# Reading a nanobody interface on a STAS domain protein

The starting design is a nanobody of 116 residues, modelled against a helix and a neighbouring loop of a STAS domain-containing protein from Taibaiella.

Target sequence: MEFKIDTKPTYTVITPETGALSANLAEEIRQKIAELTITGSHNFIVNLHNCSDMEIAAGNQLIELHQSLYNQDSSLVFTEVPECVLQTMKQQQFHLSLNLTPSMQEAVDIISMEVLERDLFKEL

Starting nanobody: EVQLVESGGGLVQAGGSLGLSCSASGLTISEAFMGWYRQAPGKQREFVARIRSEDLIIYADTVKGRFTISRDNAKNTVYLQMNSLKPEDTAVYYCSSYQPGYGFYWGQGTLVTVSS

Predicted complex (target, then binder):
Amino acid sequence: MEFKIDTKPTYTVITPETGALSANLAEEIRQKIAELTITGSHNFIVNLHNCSDMEIAAGNQLIELHQSLYNQDSSLVFTEVPECVLQTMKQQQFHLSLNLTPSMQEAVDIISMEVLERDLFKEL
Amino acid sequence: EVQLVESGGGLVQAGGSLGLSCSASGLTISEAFMGWYRQAPGKQREFVARIRSEDLIIYADTVKGRFTISRDNAKNTVYLQMNSLKPEDTAVYYCSSYQPGYGFYWGQGTLVTVSS
């Protein structure tokens, strides 16, 4: 799978180039994030605008990935989620376990919030 | 000046329900990320729930399905409905707010005790 990777100072944007949000794509996203984590990235925005459909198994995999990253002082946000994917996520209640945003700006806002949250909790 | 005031804490039996409120002043909650965190005795503060809009709600895994965050923008108030309470939910519950460029604000907290 081809991914567009855009690394910014405080987050990395991962954009799948095509295809359904399948269990295979969810695993490839996890593997790409693992690679980026090794090279120093901790905060990830996954832009789903090129995705066309969604398998239910993929949603569970992404939730597990989200929980894993959160427990490692890292952030995962999904943005520009196509309406058909979003409706599937809502029907399965996946949206209550993931950071989903309509826009890149709100995704960046969530990253900034979670970074500050982690810093504040270190001082408590 | 931003102020967040929690209320509704108290003693409740395991399996029971309790509703918390957070009144905000000095900010418009519809323009902020509003949330609930909790801190049990001797433990680190942990995330419970966050709301930005009806479509931007997230829960901690440990409370999903039992707790519901909501808001009333006209009253500038955020709520946390807690059902099926367990002794492990015993904690001080804090309301929080975040707006880009303004940082986090915290309330004083309200104590919830769940007896077995």

Residues are numbered sequentially along each chain, not by an antibody scheme. The binder's F33 in CDR1 and Y98, P100 and F104 in CDR3 lie along the target helix from D109 to L120, while framework residues Y37, R45 and W106 gather around target F121. CDR2 follows the target from L96 to P102, and its R50 reaches both loop and helix.

Nothing here has been tested in a laboratory: the structures and all effects on binding are computed. Each mutant is built on the best design so far, called the current lead, and compared with it.

## CDR2 between the target's loop and helix

Q: What does I58->D, in CDR2, do to the starting design?

A: Predicted affinity falls sharply. The binder's I58 rests against target S97 and L98, and with aspartate there the nanobody cannot be placed reliably. A likely reason is that a charged group gives up water poorly in a spot suited to a hydrocarbon side chain.

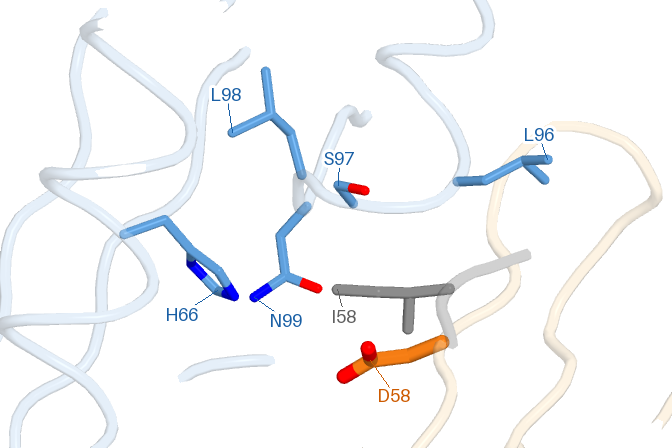
I58->D beside target S97, L98 and N99, with the old side chain in gray, the new one in orange and target residues in blue. Each close-up shows one of several predicted models, with close polar atoms joined by dashes; the text counts only contacts that most of the models share.

Q: How does R50->Y, also in CDR2, fare?

A: This mutant is predicted to bind far worse. The binder's R50 hydrogen-bonds to target N99, lies against M113 and forms a salt bridge with E114. The mutant has no dependable pose to inspect, but tyrosine lacks the positive charge that target E114 probably favors.

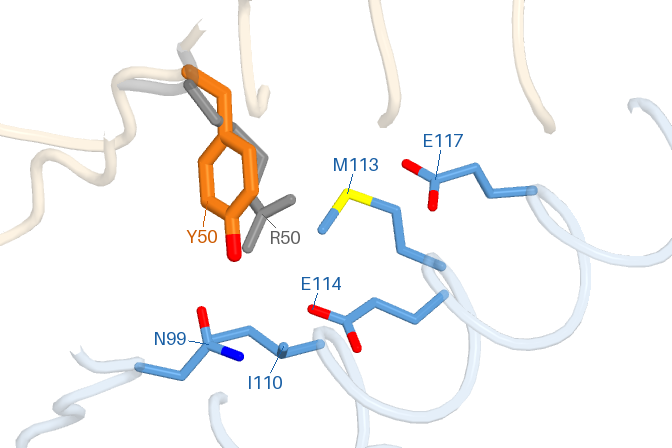
R50->Y laid onto the earlier design's pose, near target N99, M113 and E114.

## The CDR3 and CDR2 sides of the interface

Q: What happens with two acidic replacements in CDR3, Y98->D/G103->E?

A: The pair is computed to be strongly unfavorable. In the current lead, Y98 leans on target M113 and G103 only grazes target L116. The mutant's placement is uncertain. Losing the ring could matter, as could adding negative charge near an acidic helix, and the two replacements cannot be judged separately.

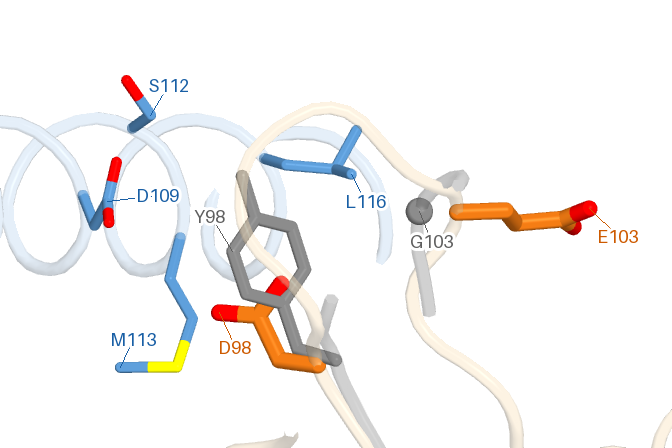
Y98->D/G103->E overlaid on the earlier pose, with target D109, S112, M113 and L116.

Q: And two small hydroxyl side chains in CDR2, D55->T/Y59->S?

A: Predicted affinity drops a long way. The binder's D55 forms a salt bridge with target K90, while Y59 both rests on target L96 and shares a backbone hydrogen bond with it. No trustworthy pose emerges for the mutant. Serine could in principle keep the backbone bond but offers much less surface, although the threonine may also contribute.

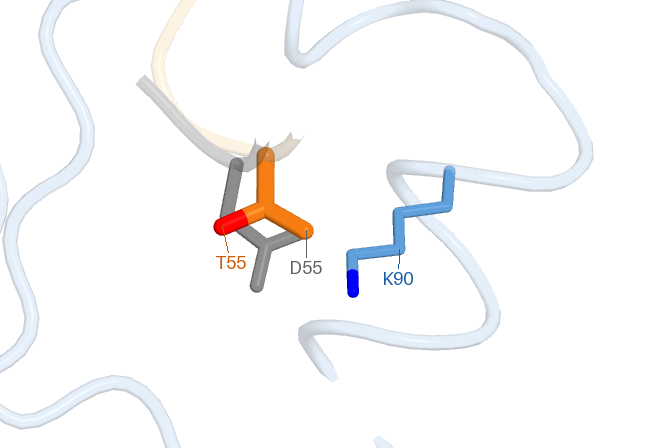
D55->T shown with target K90.

Q: What comes of placing leucine in both CDR2 and CDR3, with R52->L/Y98->L?

A: The mutant is expected to bind much worse. The binder's R52 only brushes target E106, whereas Y98 sits against target M113. With no reliable model of the new complex, one guess is that leucine cannot reproduce the fit of a flat ring against methionine, but neither replacement is isolated.

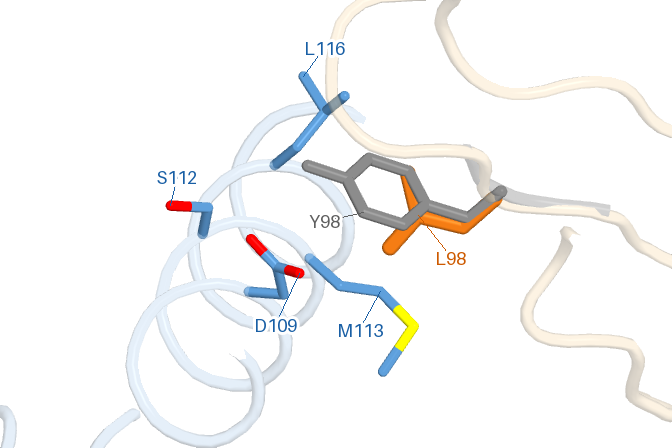
Y98->L laid onto the earlier pose, beside target S112, M113 and L116.

Q: How does the CDR2 pair R50->W/Y59->T compare with the current lead?

A: It is computed to be highly unfavorable. Tryptophan cannot reproduce the salt bridge from R50 to target E114, and threonine removes the aromatic ring from the residue beside target L96. Either could explain why the nanobody finds no convincing position.

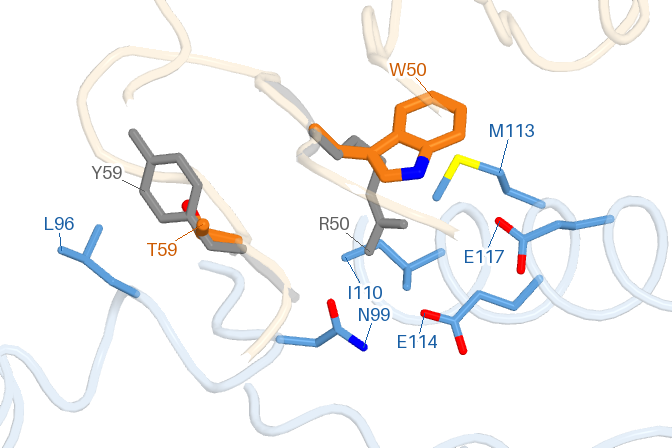
R50->W/Y59->T superposed on the earlier pose, with target L96, N99, M113 and E114.

Q: What does Y98->K/G103->L do in CDR3?

A: Predicted affinity falls steeply. The ring that meets target M113 becomes a flexible, charged chain, and the glycine near target L116 gains bulk. The new contacts cannot be read with confidence. Mutants with acidic, aliphatic and basic residues at binder position 98 all fare badly, which suggests the tyrosine matters, though each carries a second replacement.

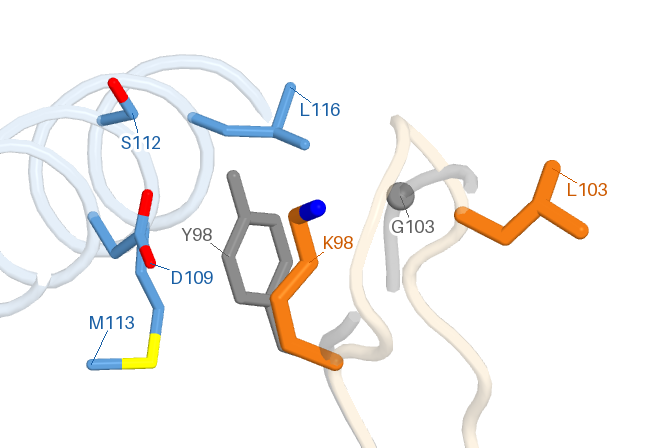
Y98->K/G103->L laid onto the earlier pose, near target M113 and L116.

Q: What is the effect of R52->K/D55->E in CDR2?

A: Predicted affinity rises, and this mutant becomes the current lead. Before the change, R52 skims target E106 and D55 pairs with target K90. Afterwards neither K52 nor E55 holds a steady contact, so the contacts do not explain the gain. Both charges are preserved, and the salt bridge to target K90 appears dispensable.

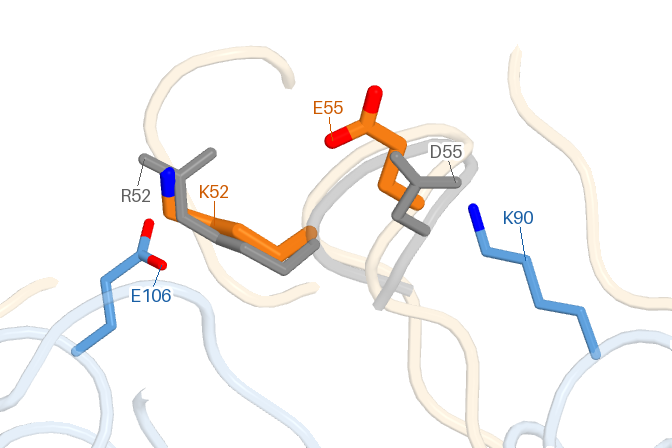
R52->K/D55->E with target K90 and E106.

Q: With K52 and E55 carried forward, how does I57->P/Y98->Q, spanning CDR2 and CDR3, perform?

A: It is predicted to bind far worse. In the current lead, I57 touches target L96, and Y98 covers target S112, M113 and L116. The mutant has no well-defined placement. Proline may distort the CDR2 backbone, and glutamine again removes the aromatic ring, but their shares of the loss are unknown.

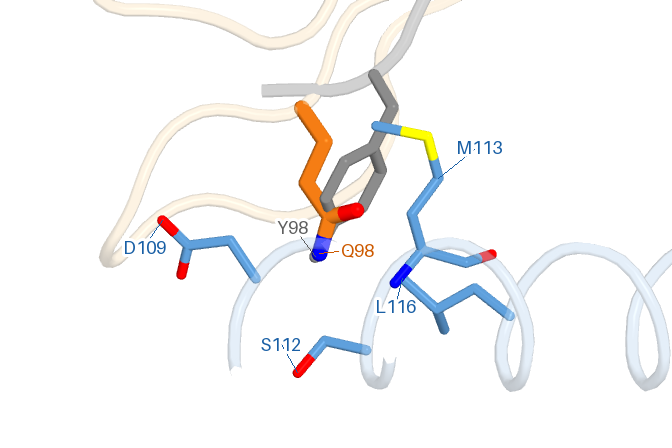
Y98->Q beside target D109, S112, M113 and L116.

## Around target D109

Q: What follows from P100->S alone, in CDR3?

A: The mutant is predicted to bind worse, though with some doubt, and it is not kept. The binder's P100 sits against target D109, which serine scarcely reaches. A salt bridge appears between binder K52 and target E106, apparently without making up the difference. Proline may help through its contact surface or by stiffening the loop.

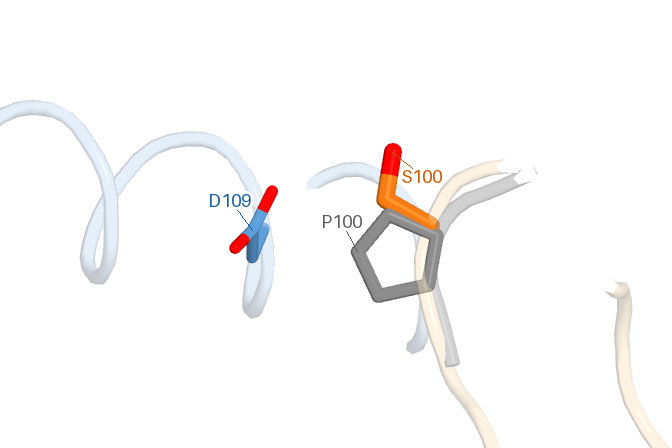
P100->S next to target D109.

Q: And F33->E, in CDR1?

A: This replacement is computed to be very unfavorable. The binder's F33 spans target D109, I110 and M113. Glutamate retains only the contact with M113, and the nanobody adopts a different pose. A carboxylate is plausibly a poor cover for this partly nonpolar patch, and target D109 may repel it.

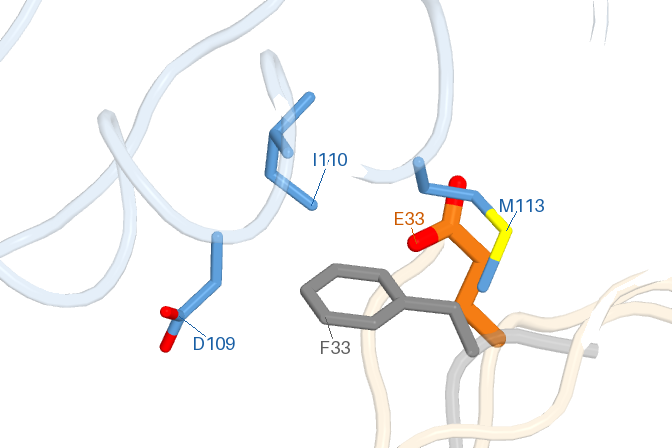
F33->E with target D109, I110 and M113.

## Along CDR2 and its neighbours

Q: What does I58->L/Y102->E, in CDR2 and CDR3, bring?

A: The mutant is predicted to bind better, and both replacements join the current lead. Binder I58 contacts target S97, L98 and N99; leucine keeps the first two and exchanges N99 for H66. Binder position 102 has no lasting contact as either tyrosine or glutamate.

Elsewhere, binder Q44 gains a hydrogen bond to the backbone of target F121, while F33 loses target D109 and Y98 loses target S112 and L116. Leucine's different branching may suit the site, but the gain belongs to the pair.

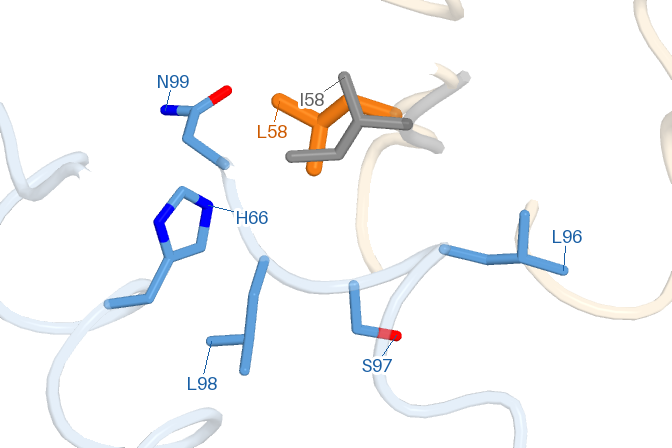
I58->L among target H66, S97, L98 and N99.

Q: How does F33->H/R50->I, across CDR1 and CDR2, turn out?

A: Predicted affinity falls by a wide margin. In the current lead, F33 covers target I110 and M113, and R50 still links target N99 and E114. Histidine is more polar than phenylalanine, and the isoleucine side chain can form neither a hydrogen bond nor a salt bridge. Both changes may contribute, and the mutant cannot be positioned with confidence.

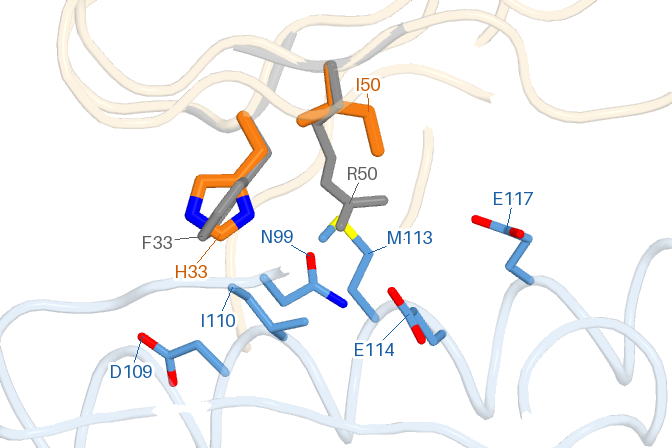
F33->H/R50->I overlaid on the earlier pose, with target N99, I110, M113 and E114.

Q: What about a larger aromatic ring in CDR2, Y59->W?

A: The replacement is computed to be unfavorable, so tyrosine stays. Tryptophan still rests on target L96, but the backbone hydrogen bond to that residue disappears. The bulkier ring probably nudges the two backbones out of alignment. Binder F33 regains its contact with target D109, yet the net effect is a loss.

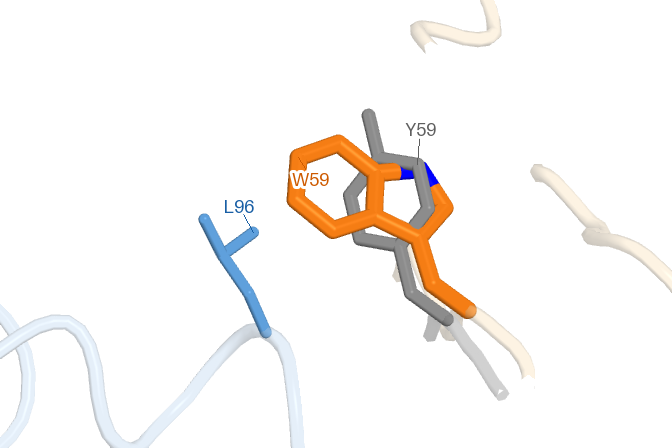
Y59->W beside target L96.

Q: What results from two histidines in CDR2, R50->H/Y59->H?

A: This mutant is expected to bind much worse. The current lead uses R50 to reach target N99, M113 and E114, and Y59 to hold target L96, while the mutant yields no credible pose. Histidine is shorter than arginine and mostly uncharged at neutral pH, so a lost salt bridge would fit every mutant at binder position 50. The change at 59 may add to the cost.

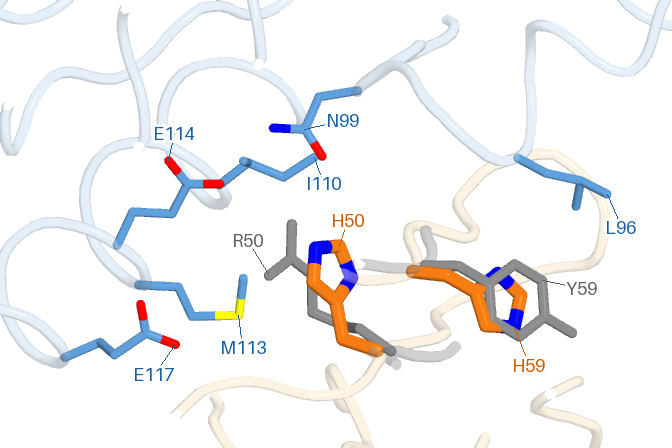
R50->H/Y59->H with target L96, N99, M113 and E114.

Q: How does L56->S, in CDR2, affect the design?

A: Predicted affinity rises, and the serine is kept. Binder L56 lies against target T101, whereas S56 forms a hydrogen bond to the backbone of target L100. Binder F33 also recovers its contact with target D109. A small polar side chain that can pair with the loop's backbone seems to suit this spot better than a larger nonpolar one.

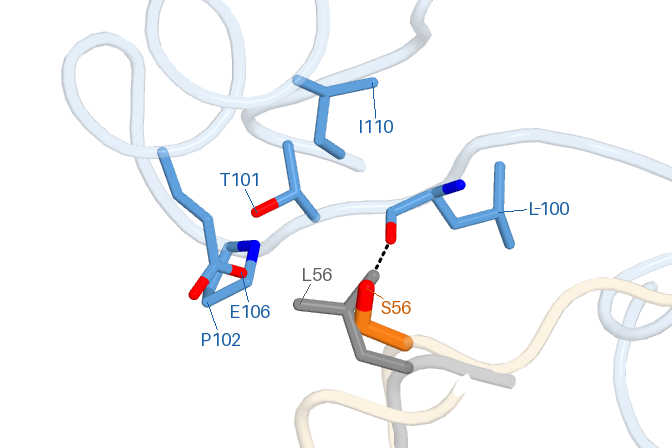
L56->S near target L100, T101 and P102.

## The whole interface

The best design overall carries R52->K/D55->E/L56->S/I58->L/Y102->E. It is predicted to bind far better than the starting nanobody, and its interface is modelled with confidence.

Final nanobody: EVQLVESGGGLVQAGGSLGLSCSASGLTISEAFMGWYRQAPGKQREFVARIKSEESILYADTVKGRFTISRDNAKNTVYLQMNSLKPEDTAVYYCSSYQPGEGFYWGQGTLVTVSS

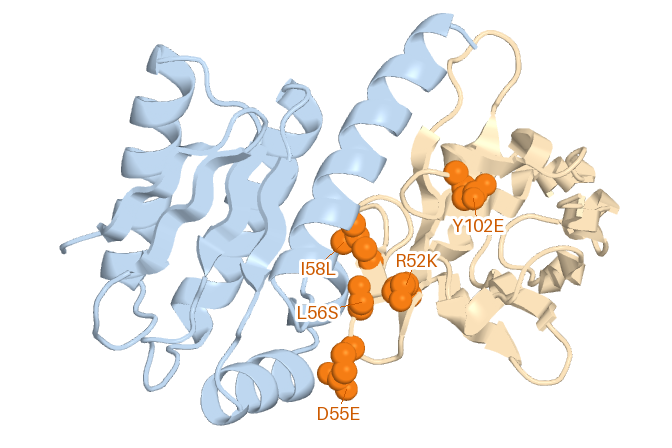
The final complex, with the target in pale blue, the binder in pale orange and the side chains that differ from the start as orange spheres.

Along the target helix, the predictions favor aromatic side chains at binder positions 33 and 98, both against target M113, although the evidence for Y98 comes only from paired replacements. Proline is probably preferable to serine at binder position 100. Binder F104, Y37, R45 and W106 cover the helix out to target F121, and K64 hydrogen-bonds to target S97, but no mutant tests these positions.

Between helix and loop, the predictions favor arginine at binder position 50, where it reaches target N99 and E114. Along the loop they favor a small hydrogen-bonding residue at 56, an aliphatic one such as leucine at 58, and tyrosine at 59 with its backbone bond to target L96 intact. Binder K52 and E55 are favored as a pair, and in the final model K52 forms a salt bridge with target E106.

The predictions argue against acidic side chains at binder positions 33 and 58, against giving up R50 or the ring at 98, and against enlarging the ring at 59. What they reward is keeping these central contacts while adjusting the residues around them.